# Fitting a minibinder to an aromatic patch ringed with charge

An aromatic patch surrounded by charged side chains makes a double demand on a binder: it must cover the oily rings without stranding the neighboring charges away from water or a partner. The target here, a Candida glabrata protein encoded on chromosome K of strain CBS138, presents such a site, mostly on helices.

Target sequence: MGLFSKEPKIENNRANRKKCWESRDKFFSCLDKNDILKPSDGVSKCKAENQQYETDCVSSWVKYFNEKRIVDFKREQMLKQVEEQNAKLSK

Starting minibinder, 89 residues: SLRESFIEKLRELAEYYEKSPEGPDLNLDDIMMILMEALAEAAKEAGTEEAEELAAIFRAIMLQISQEAEASGKKPTMREVVEEVIRRL

Predicted complex (target, then binder):
Amino acid sequence: MGLFSKEPKIENNRANRKKCWESRDKFFSCLDKNDILKPSDGVSKCKAENQQYETDCVSSWVKYFNEKRIVDFKREQMLKQVEEQNAKLSK
Amino acid sequence: SLRESFIEKLRELAEYYEKSPEGPDLNLDDIMMILMEALAEAAKEAGTEEAEELAAIFRAIMLQISQEAEASGKKPTMREVVEEVIRRL
Repeated sequence: MGLFSKEPKIENNRANRKKCWESRDKFFSCLDKNDILKPSDGVSKCKAENQQYETDCVSSWVKYFNEKRIVDFKREQMLKQVEEQNAKLSK
Repeated sequence: SLRESFIEKLRELAEYYEKSPEGPDLNLDDIMMILMEALAEAAKEAGTEEAEELAAIFRAIMLQISQEAEASGKKPTMREVVEEVIRRL
């Protein structure tokens, strides 16, 4: 009894991971709609979505997805720049 | 050493999921969420700044692997991810 009364814990099972993904997607969609890249910059504008995301996800999952969003954006921008440069060189 | 204990934890997870009926159904996000939590718990148990810094190194490598898997369209297994993390340390 003491183990479970100490703190609520989100078990790392498929159902809880999926709930986290769904809340993440809603928060990140709100960020996208407001042209916000860094999740920390969107906690005010997308407050309800951020609160649900941080409620449904273990903190290590939030850290991973937030970092991944930034890395993915930077990679996408780099690829666009390379594609634009290659298009200028090929006519 | 602290590094070896983190590696052993990840290898235990790889072995577990190779035998688990859930293993074949894990997508990349499942794998990363499982490994990220295990690293965070291990760092918390150690309770030192060194442990948190080491967890951050593992995390950075896992982000690179995630990026590469998505770019290539490959769907790695838990074992493949764990062993690639260890290879890049």

The target's W21, W61, Y64 and F65 form the patch, flanked by R14, R17 and R24 and by K63, E67, K68, D72 and R75. The binder meets them with helix 2, the loop before it, and helix 3. Every structure and every effect on binding below comes from computation, not experiment. Each candidate makes one or two swaps in the parent, the best design so far.

## 1. What does R59E do to helix 3?

The binder's R59 lies against the target's K63 and E67, near the lysine's like charge but forming a salt bridge with the glutamate. Reversing its charge is predicted to be strongly deleterious, and no reliable bound arrangement emerges. Repulsion from E67 probably outweighs any attraction to K63. The starting design remains the parent.

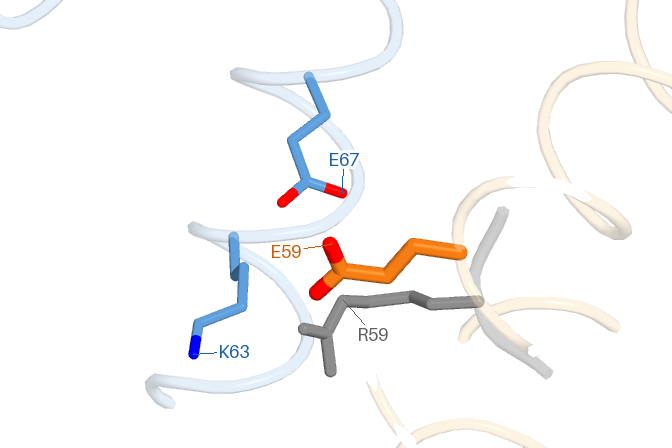
R59E is overlaid on the parent's pose, with the old side chain gray, the new one orange and the target's K63 and E67 blue. Each close-up shows one of several predicted models, with close polar atoms joined by dashes; the text goes by what most predictions agree on, which may be fewer bonds.

## 2. How does E70I fare?

Farther along helix 3, E70 pairs with the target's K68 while sitting near the negative D72. The swap is predicted to be neutral and is not kept. Isoleucine only grazes K68, so losing an attraction and relieving a repulsion may roughly cancel.

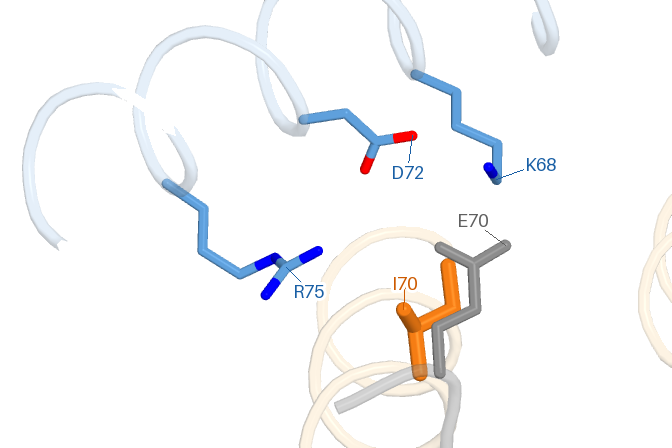
E70I is shown beside the target's K68, D72 and R75.

## 3. What happens with M33L/I34L?

In helix 2, M33 nestles among the target's R17, C20, W21, W61 and F65, and its backbone hydrogen-bonds to W61. I34 rests on R17. The double swap is disfavored by the calculation.

L34 still meets R17, but L33 loses C20 and W21, and its backbone bond moves to the target's N12. The binder's D25 also loses its backbone bond to R14. Branched leucine may lack methionine's reach, although neither swap is tested alone.

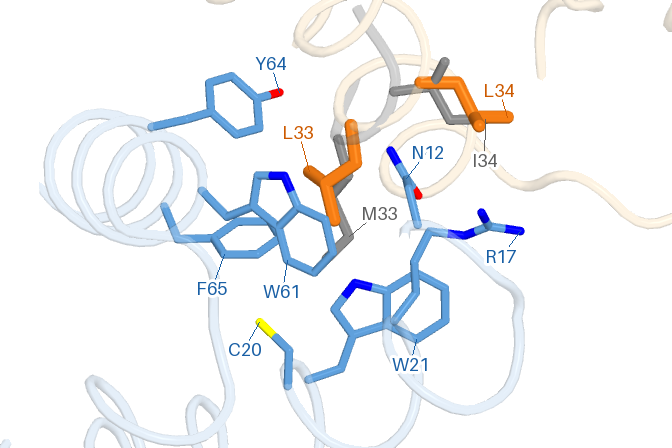
M33L/I34L is shown with target residues including R17, C20, W21, W61 and F65.

## 4. How does the loop respond to D25R?

The binder's D25 hydrogen-bonds through its backbone to the target's R14. With arginine here, the candidate is expected to be a weaker binder. The bond disappears and R25 sits close to R14, suggesting that repulsion between side chains can undo even a backbone contact.

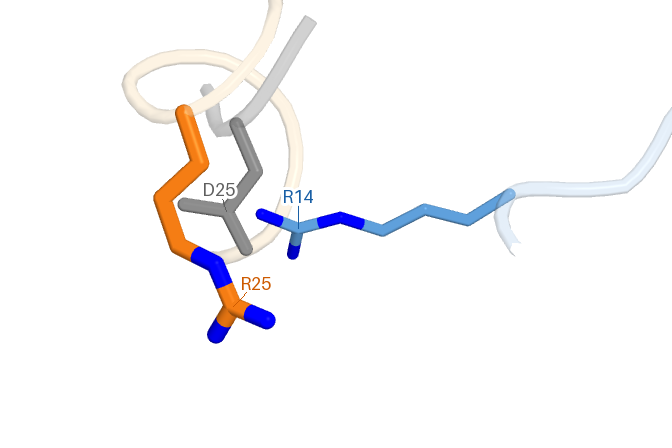
D25R appears next to the target's R14.

## 5. What comes of R59L/L63Y?

On helix 3, R59 bridges to the target's E67, while L63 lies across Y64, E67 and K68. This pair of swaps is strongly disfavored by the calculation.

L59 now touches Y64. Y63 keeps leucine's partners, adds V71 and hydrogen-bonds to the backbone of K68. Losing the arginine could be the cost, as R59E would suggest, but the bulkier tyrosine may share the blame.

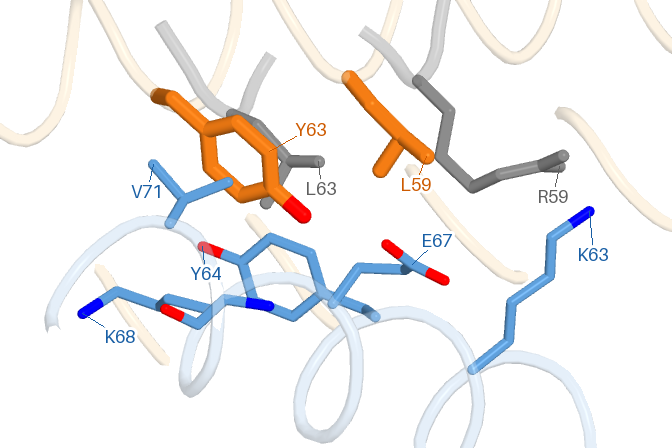
R59L/L63Y is shown with the target's K63, Y64, E67, K68 and V71.

## 6. What is the effect of M36F/S66H?

Both binder positions meet the target's Y64, M36 by packing from helix 2 and S66 through a hydrogen bond from helix 3. The combination is predicted to be deleterious.

F36 touches S60 and Y64, H66 retains the hydrogen bond and adds K68, and the binder's M32 reaches F65. These apparent gains do not explain the result.

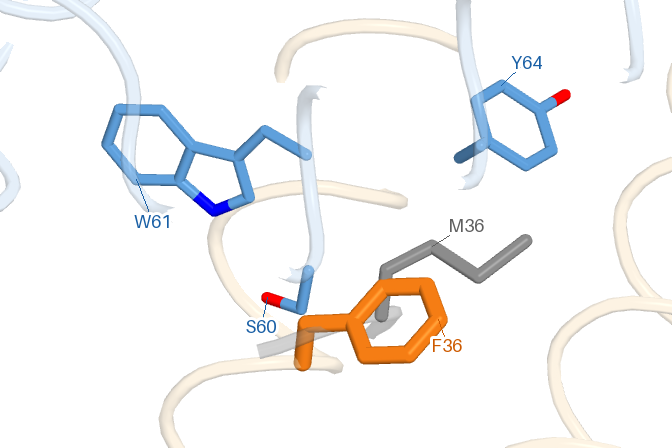
M36F is drawn with the target's S60, W61 and Y64.

## 7. Where does D30E/E80D lead?

D30, in helix 2, forms a salt bridge with the target's R17 and leans on W21. E80, in helix 4, has no lasting contact with the target. This candidate is favored by the calculation and becomes the parent, carrying both swaps forward.

E30 keeps aspartate's contacts and also bridges to R14. Elsewhere, the binder's D29 leaves W21 and R59 loses its bridge to E67. Glutamate's extra methylene plausibly lets it span the arginines, though a contribution from E80D cannot be excluded.

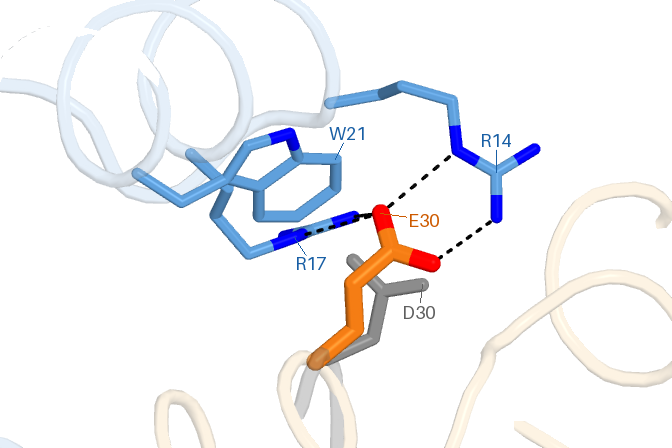
D30E is shown among the target's R14, R17 and W21.

## 8. How does E22W/N27R compare?

In the binder's loop, E22 pairs with the target's R17, and N27 brushes W21. The candidate is expected to be a much weaker binder.

W22 gives up the salt bridge and merely skims R14, while R27 settles on W21 near the positive R24. The binder's S66 loses its bond to Y64, though other contacts form. A poorly accommodated ring, charge repulsion or both could be responsible.

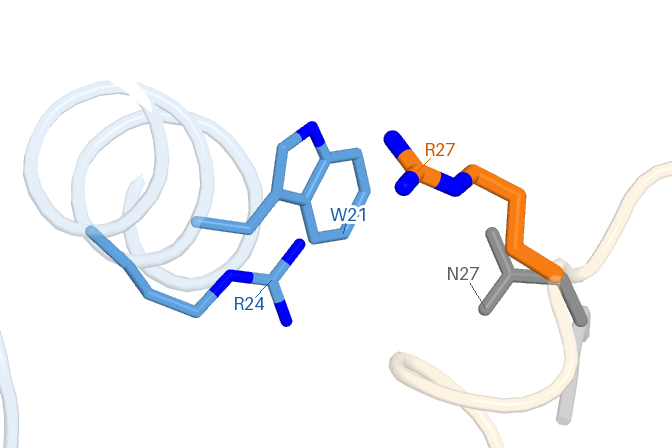
N27R appears with the target's W21 and R24.

## 9. What does M36Y change?

M36, on helix 2, packs only against the target's Y64. Tyrosine here is predicted to be beneficial, and the swap joins the parent.

Y36 lies along K63, Y64 and E67 and hydrogen-bonds to E67. The binder's D29 and M33 also close in on Y64, D29 with a hydrogen bond, while S66 loses its bond to Y64 and M33 its backbone bond to W61. A ring tipped with a hydroxyl seems to suit this border between aromatic and charged surfaces. Phenylalanine lacks that hydroxyl, but its earlier pairing with S66H prevents a clean comparison.

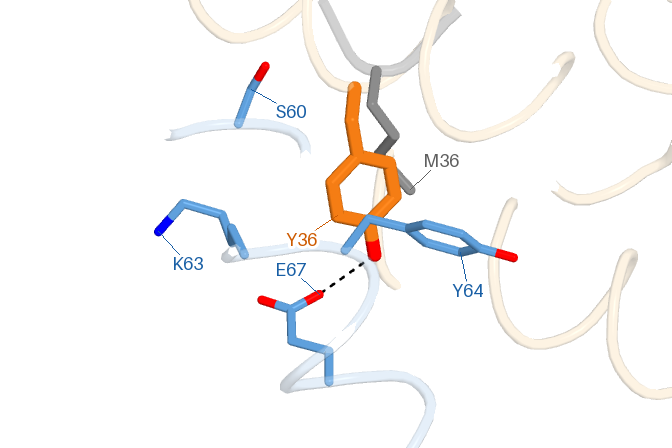
M36Y is shown with the target's S60, K63, Y64 and E67.

## 10. What follows from E22Q/E37N?

The loop's E22 bridges to the target's R17, and E37 on helix 2 now hydrogen-bonds to N12 and W61. Replacing both acids with amides is predicted to be strongly deleterious. The binder cannot be placed with confidence, so there are no new contacts to read. Asparagine may be too short at 37, or shedding both charges may cost too much against this basic surface.

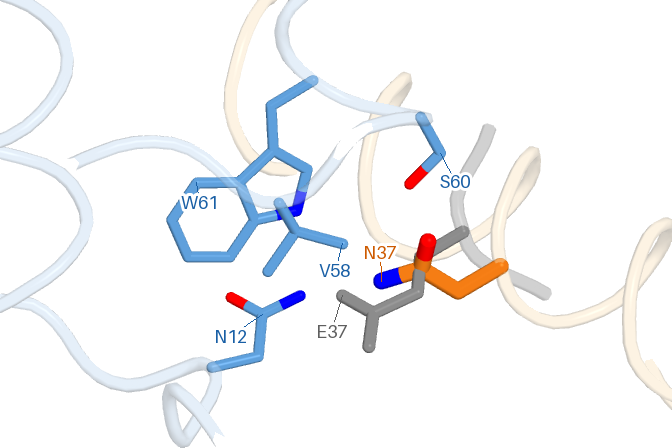
E37N is overlaid on the parent's pose near the target's N12, V58, S60 and W61.

## 11. What about E22R/E37A?

These swaps replace the same glutamates, partners of the target's R17 and of N12 and W61 respectively. The calculation strongly disfavors the candidate, again without a dependable complex. Arginine could repel R17, and alanine's side chain cannot hydrogen-bond, but their effects cannot be separated.

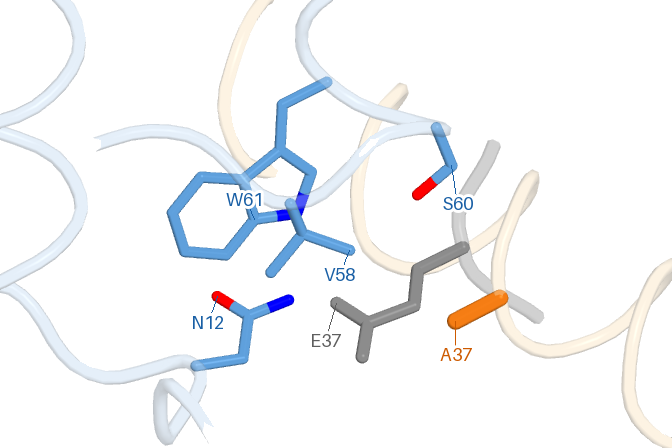
E37A is laid onto the parent's pose beside the target's N12, V58, S60 and W61.

## 12. What does E22N do alone?

Here the only residue changed is the loop's E22, with its salt bridge to the target's R17. The swap is predicted to be neutral, and the parent stays.

N22 makes no persistent target contact, and the binder's M33 slips off C20. The bridge therefore looks dispensable, which raises suspicion about position 37 in the previous two candidates without proving it responsible.

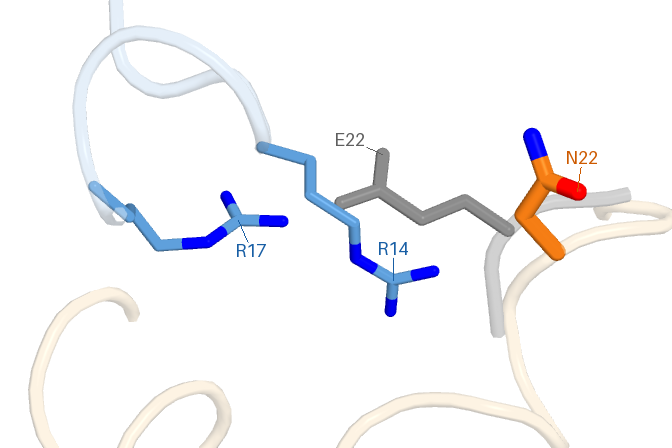
E22N is drawn with the target's R14 and R17.

## 13. How does A71M fare?

A71, on helix 3, scarcely reaches the target's R75. With methionine, the candidate is expected to bind about as well as the parent and is not adopted. M71 does lie against R75, but contact with a flexible side chain at the rim probably adds little.

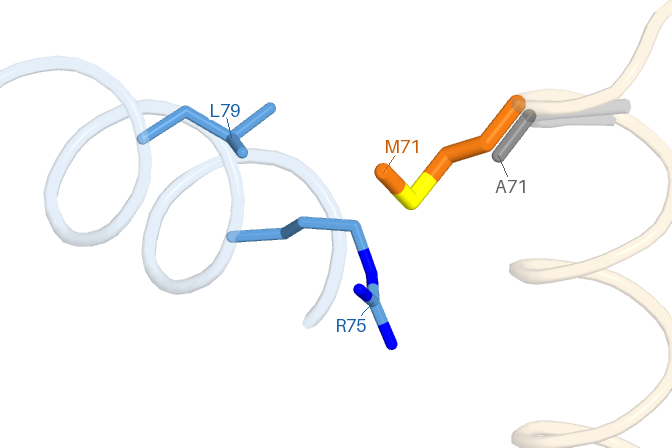
A71M appears beside the target's R75 and L79.

## 14. How does the loop take E22F?

An aromatic ring replaces the binder glutamate that pairs with the target's R17. This candidate is expected to be a far weaker binder.

F22 only grazes the target's E11 and R14, and the binder shifts position. Its Y36 gains S60 and W61 and its E37 bridges to R17, but D25 releases R14 and D29 leaves Y64. Since asparagine loses the same salt bridge harmlessly, the bulky, nonpolar ring is the likelier problem.

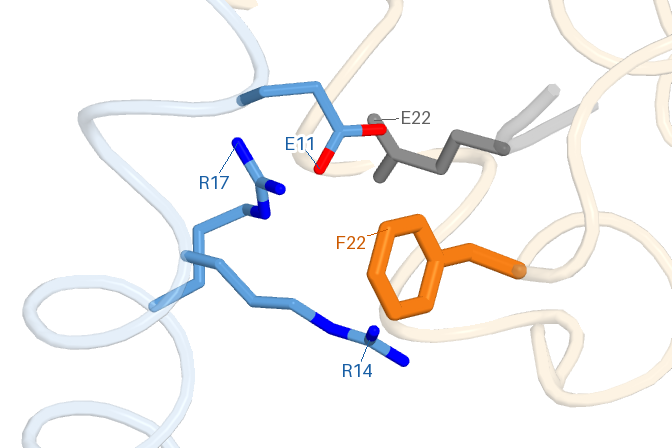
E22F is shown with the target's E11, R14 and R17.

## 15. What results from E22M/Y36L?

The loop's E22 pairs with the target's R17, while Y36 on helix 2 covers K63 and Y64 and bonds to E67. The double swap is disfavored by the calculation.

M22 hardly meets R17, and L36 retains only Y64. The binder's D29 and M33 withdraw from Y64, although M33 gains backbone bonds to N12 and W61. Undoing tyrosine's contacts probably matters, and a nonpolar residue at 22 may add to the cost.

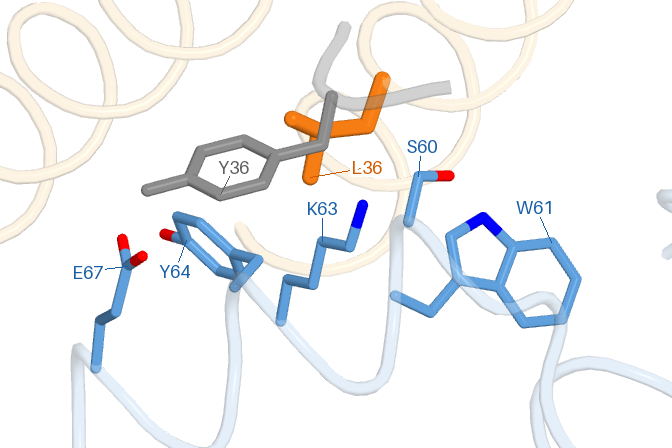
Y36L is drawn with the target's S60, W61, K63, Y64 and E67.

## 16. What difference does A71L make?

Leucine replaces the helix 3 alanine that just brushes the target's R75. The predicted effect is neutral, so alanine stays. L71 rests on R75, the binder's E70 bridges to that arginine, and Y36 reaches S60. As with methionine, added contact at this edge seems to be worth little.

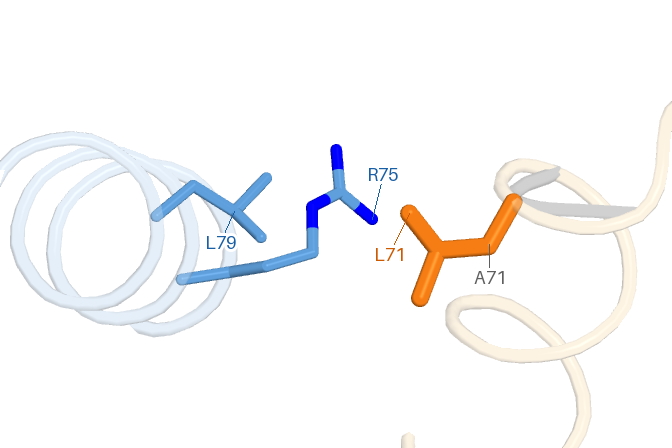
A71L is shown near the target's R75 and L79.

## 17. What happens with L26Y?

The loop's L26 makes only glancing contact with the target's R14 and R17. Tyrosine is neither favored nor disfavored by the calculation, leaving the parent unchanged.

Y26 touches the arginines just as lightly. The binder's E22 gains hydrogen bonding to R14 as D25 loses it, perhaps an even trade.

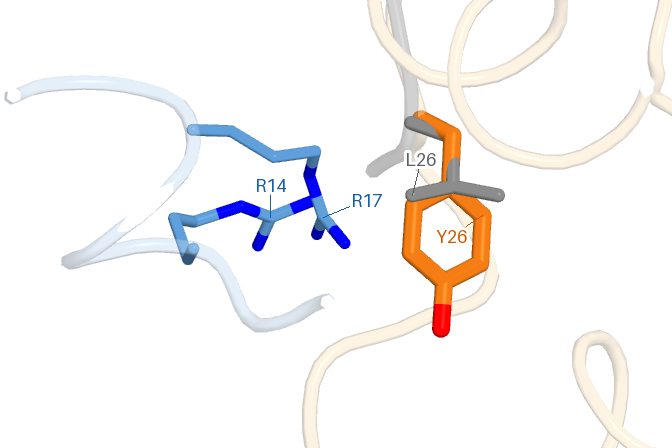
L26Y appears with the target's R14 and R17.

## 18. How does D25E/E37H compare?

The loop's D25 bonds through its backbone to the target's R14, and E37 on helix 2 bonds to N12 and W61. Together the swaps are predicted to be neutral, and neither is kept.

E25 preserves both the charge and the backbone bond. H37 hydrogen-bonds to the target's S60 instead, and the binder's M33 regains its backbone bond to W61. Position 37 may be able to spare its charge if it finds another polar partner.

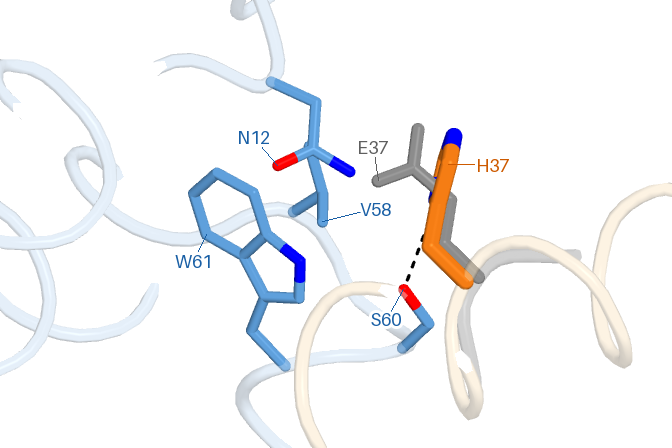
E37H is shown among the target's N12, V58, S60 and W61.

## 19. What is the effect of M33L/E68D?

M33, on helix 2, now touches the target's R17, C20, W21, W61, Y64 and F65, whereas E68 on helix 3 has no stable target contact. The pair is predicted to be strongly deleterious, with no trustworthy bound structure. M33L is the natural suspect, being central and shared with candidate 3, but aspartate could also destabilize helix 3.

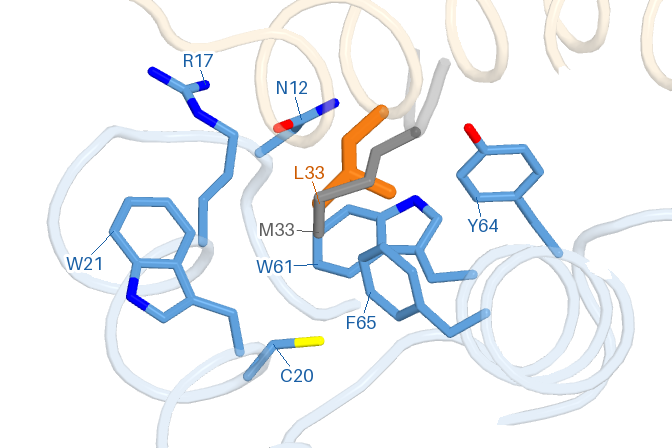
M33L is overlaid on the parent's pose with target residues including C20, W21, W61, Y64 and F65.

## What this target wants from a binder

The best design is candidate 9, which carries D30E/M36Y/E80D. It has a confidently modelled interface and is expected to be a much stronger binder than the starting design.

Final sequence: SLRESFIEKLRELAEYYEKSPEGPDLNLDEIMMILYEALAEAAKEAGTEEAEELAAIFRAIMLQISQEAEASGKKPTMRDVVEEVIRRL

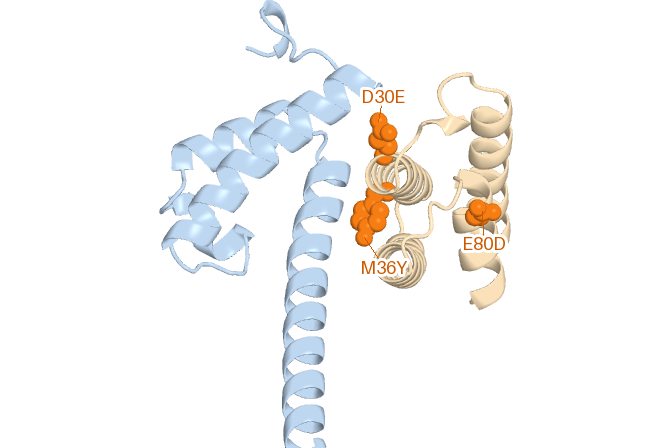
The whole final complex has the target in pale blue, the binder in pale orange and the side chains that differ from the start as orange spheres.

The predictions favor an interface built on binder helix 2. Flexible methionine at 33 reaches across the aromatic patch, with D29 and M32 helping to cover the target's Y64. Tyrosine at 36 combines packing with a hydrogen bond to E67 and is the only swap predicted to help on its own. Glutamate at 30, which arrives together with E80D, engages both R14 and R17.

Around that core, the calculations favor keeping the binder's R59 opposite E67, its L63 against Y64 and K68, an acid at 25 and a hydrogen-bonding side chain such as glutamate or histidine at 37. Position 22 accepts glutamate or asparagine, while 26, 70 and 71 are indifferent to the swaps tried.

The predictions argue against a positive charge beside the target's R14, a negative one facing its E67, and a bulky aromatic at binder position 22. Leucine at 33 and short side chains at 37 also look risky, though that evidence comes only from paired swaps.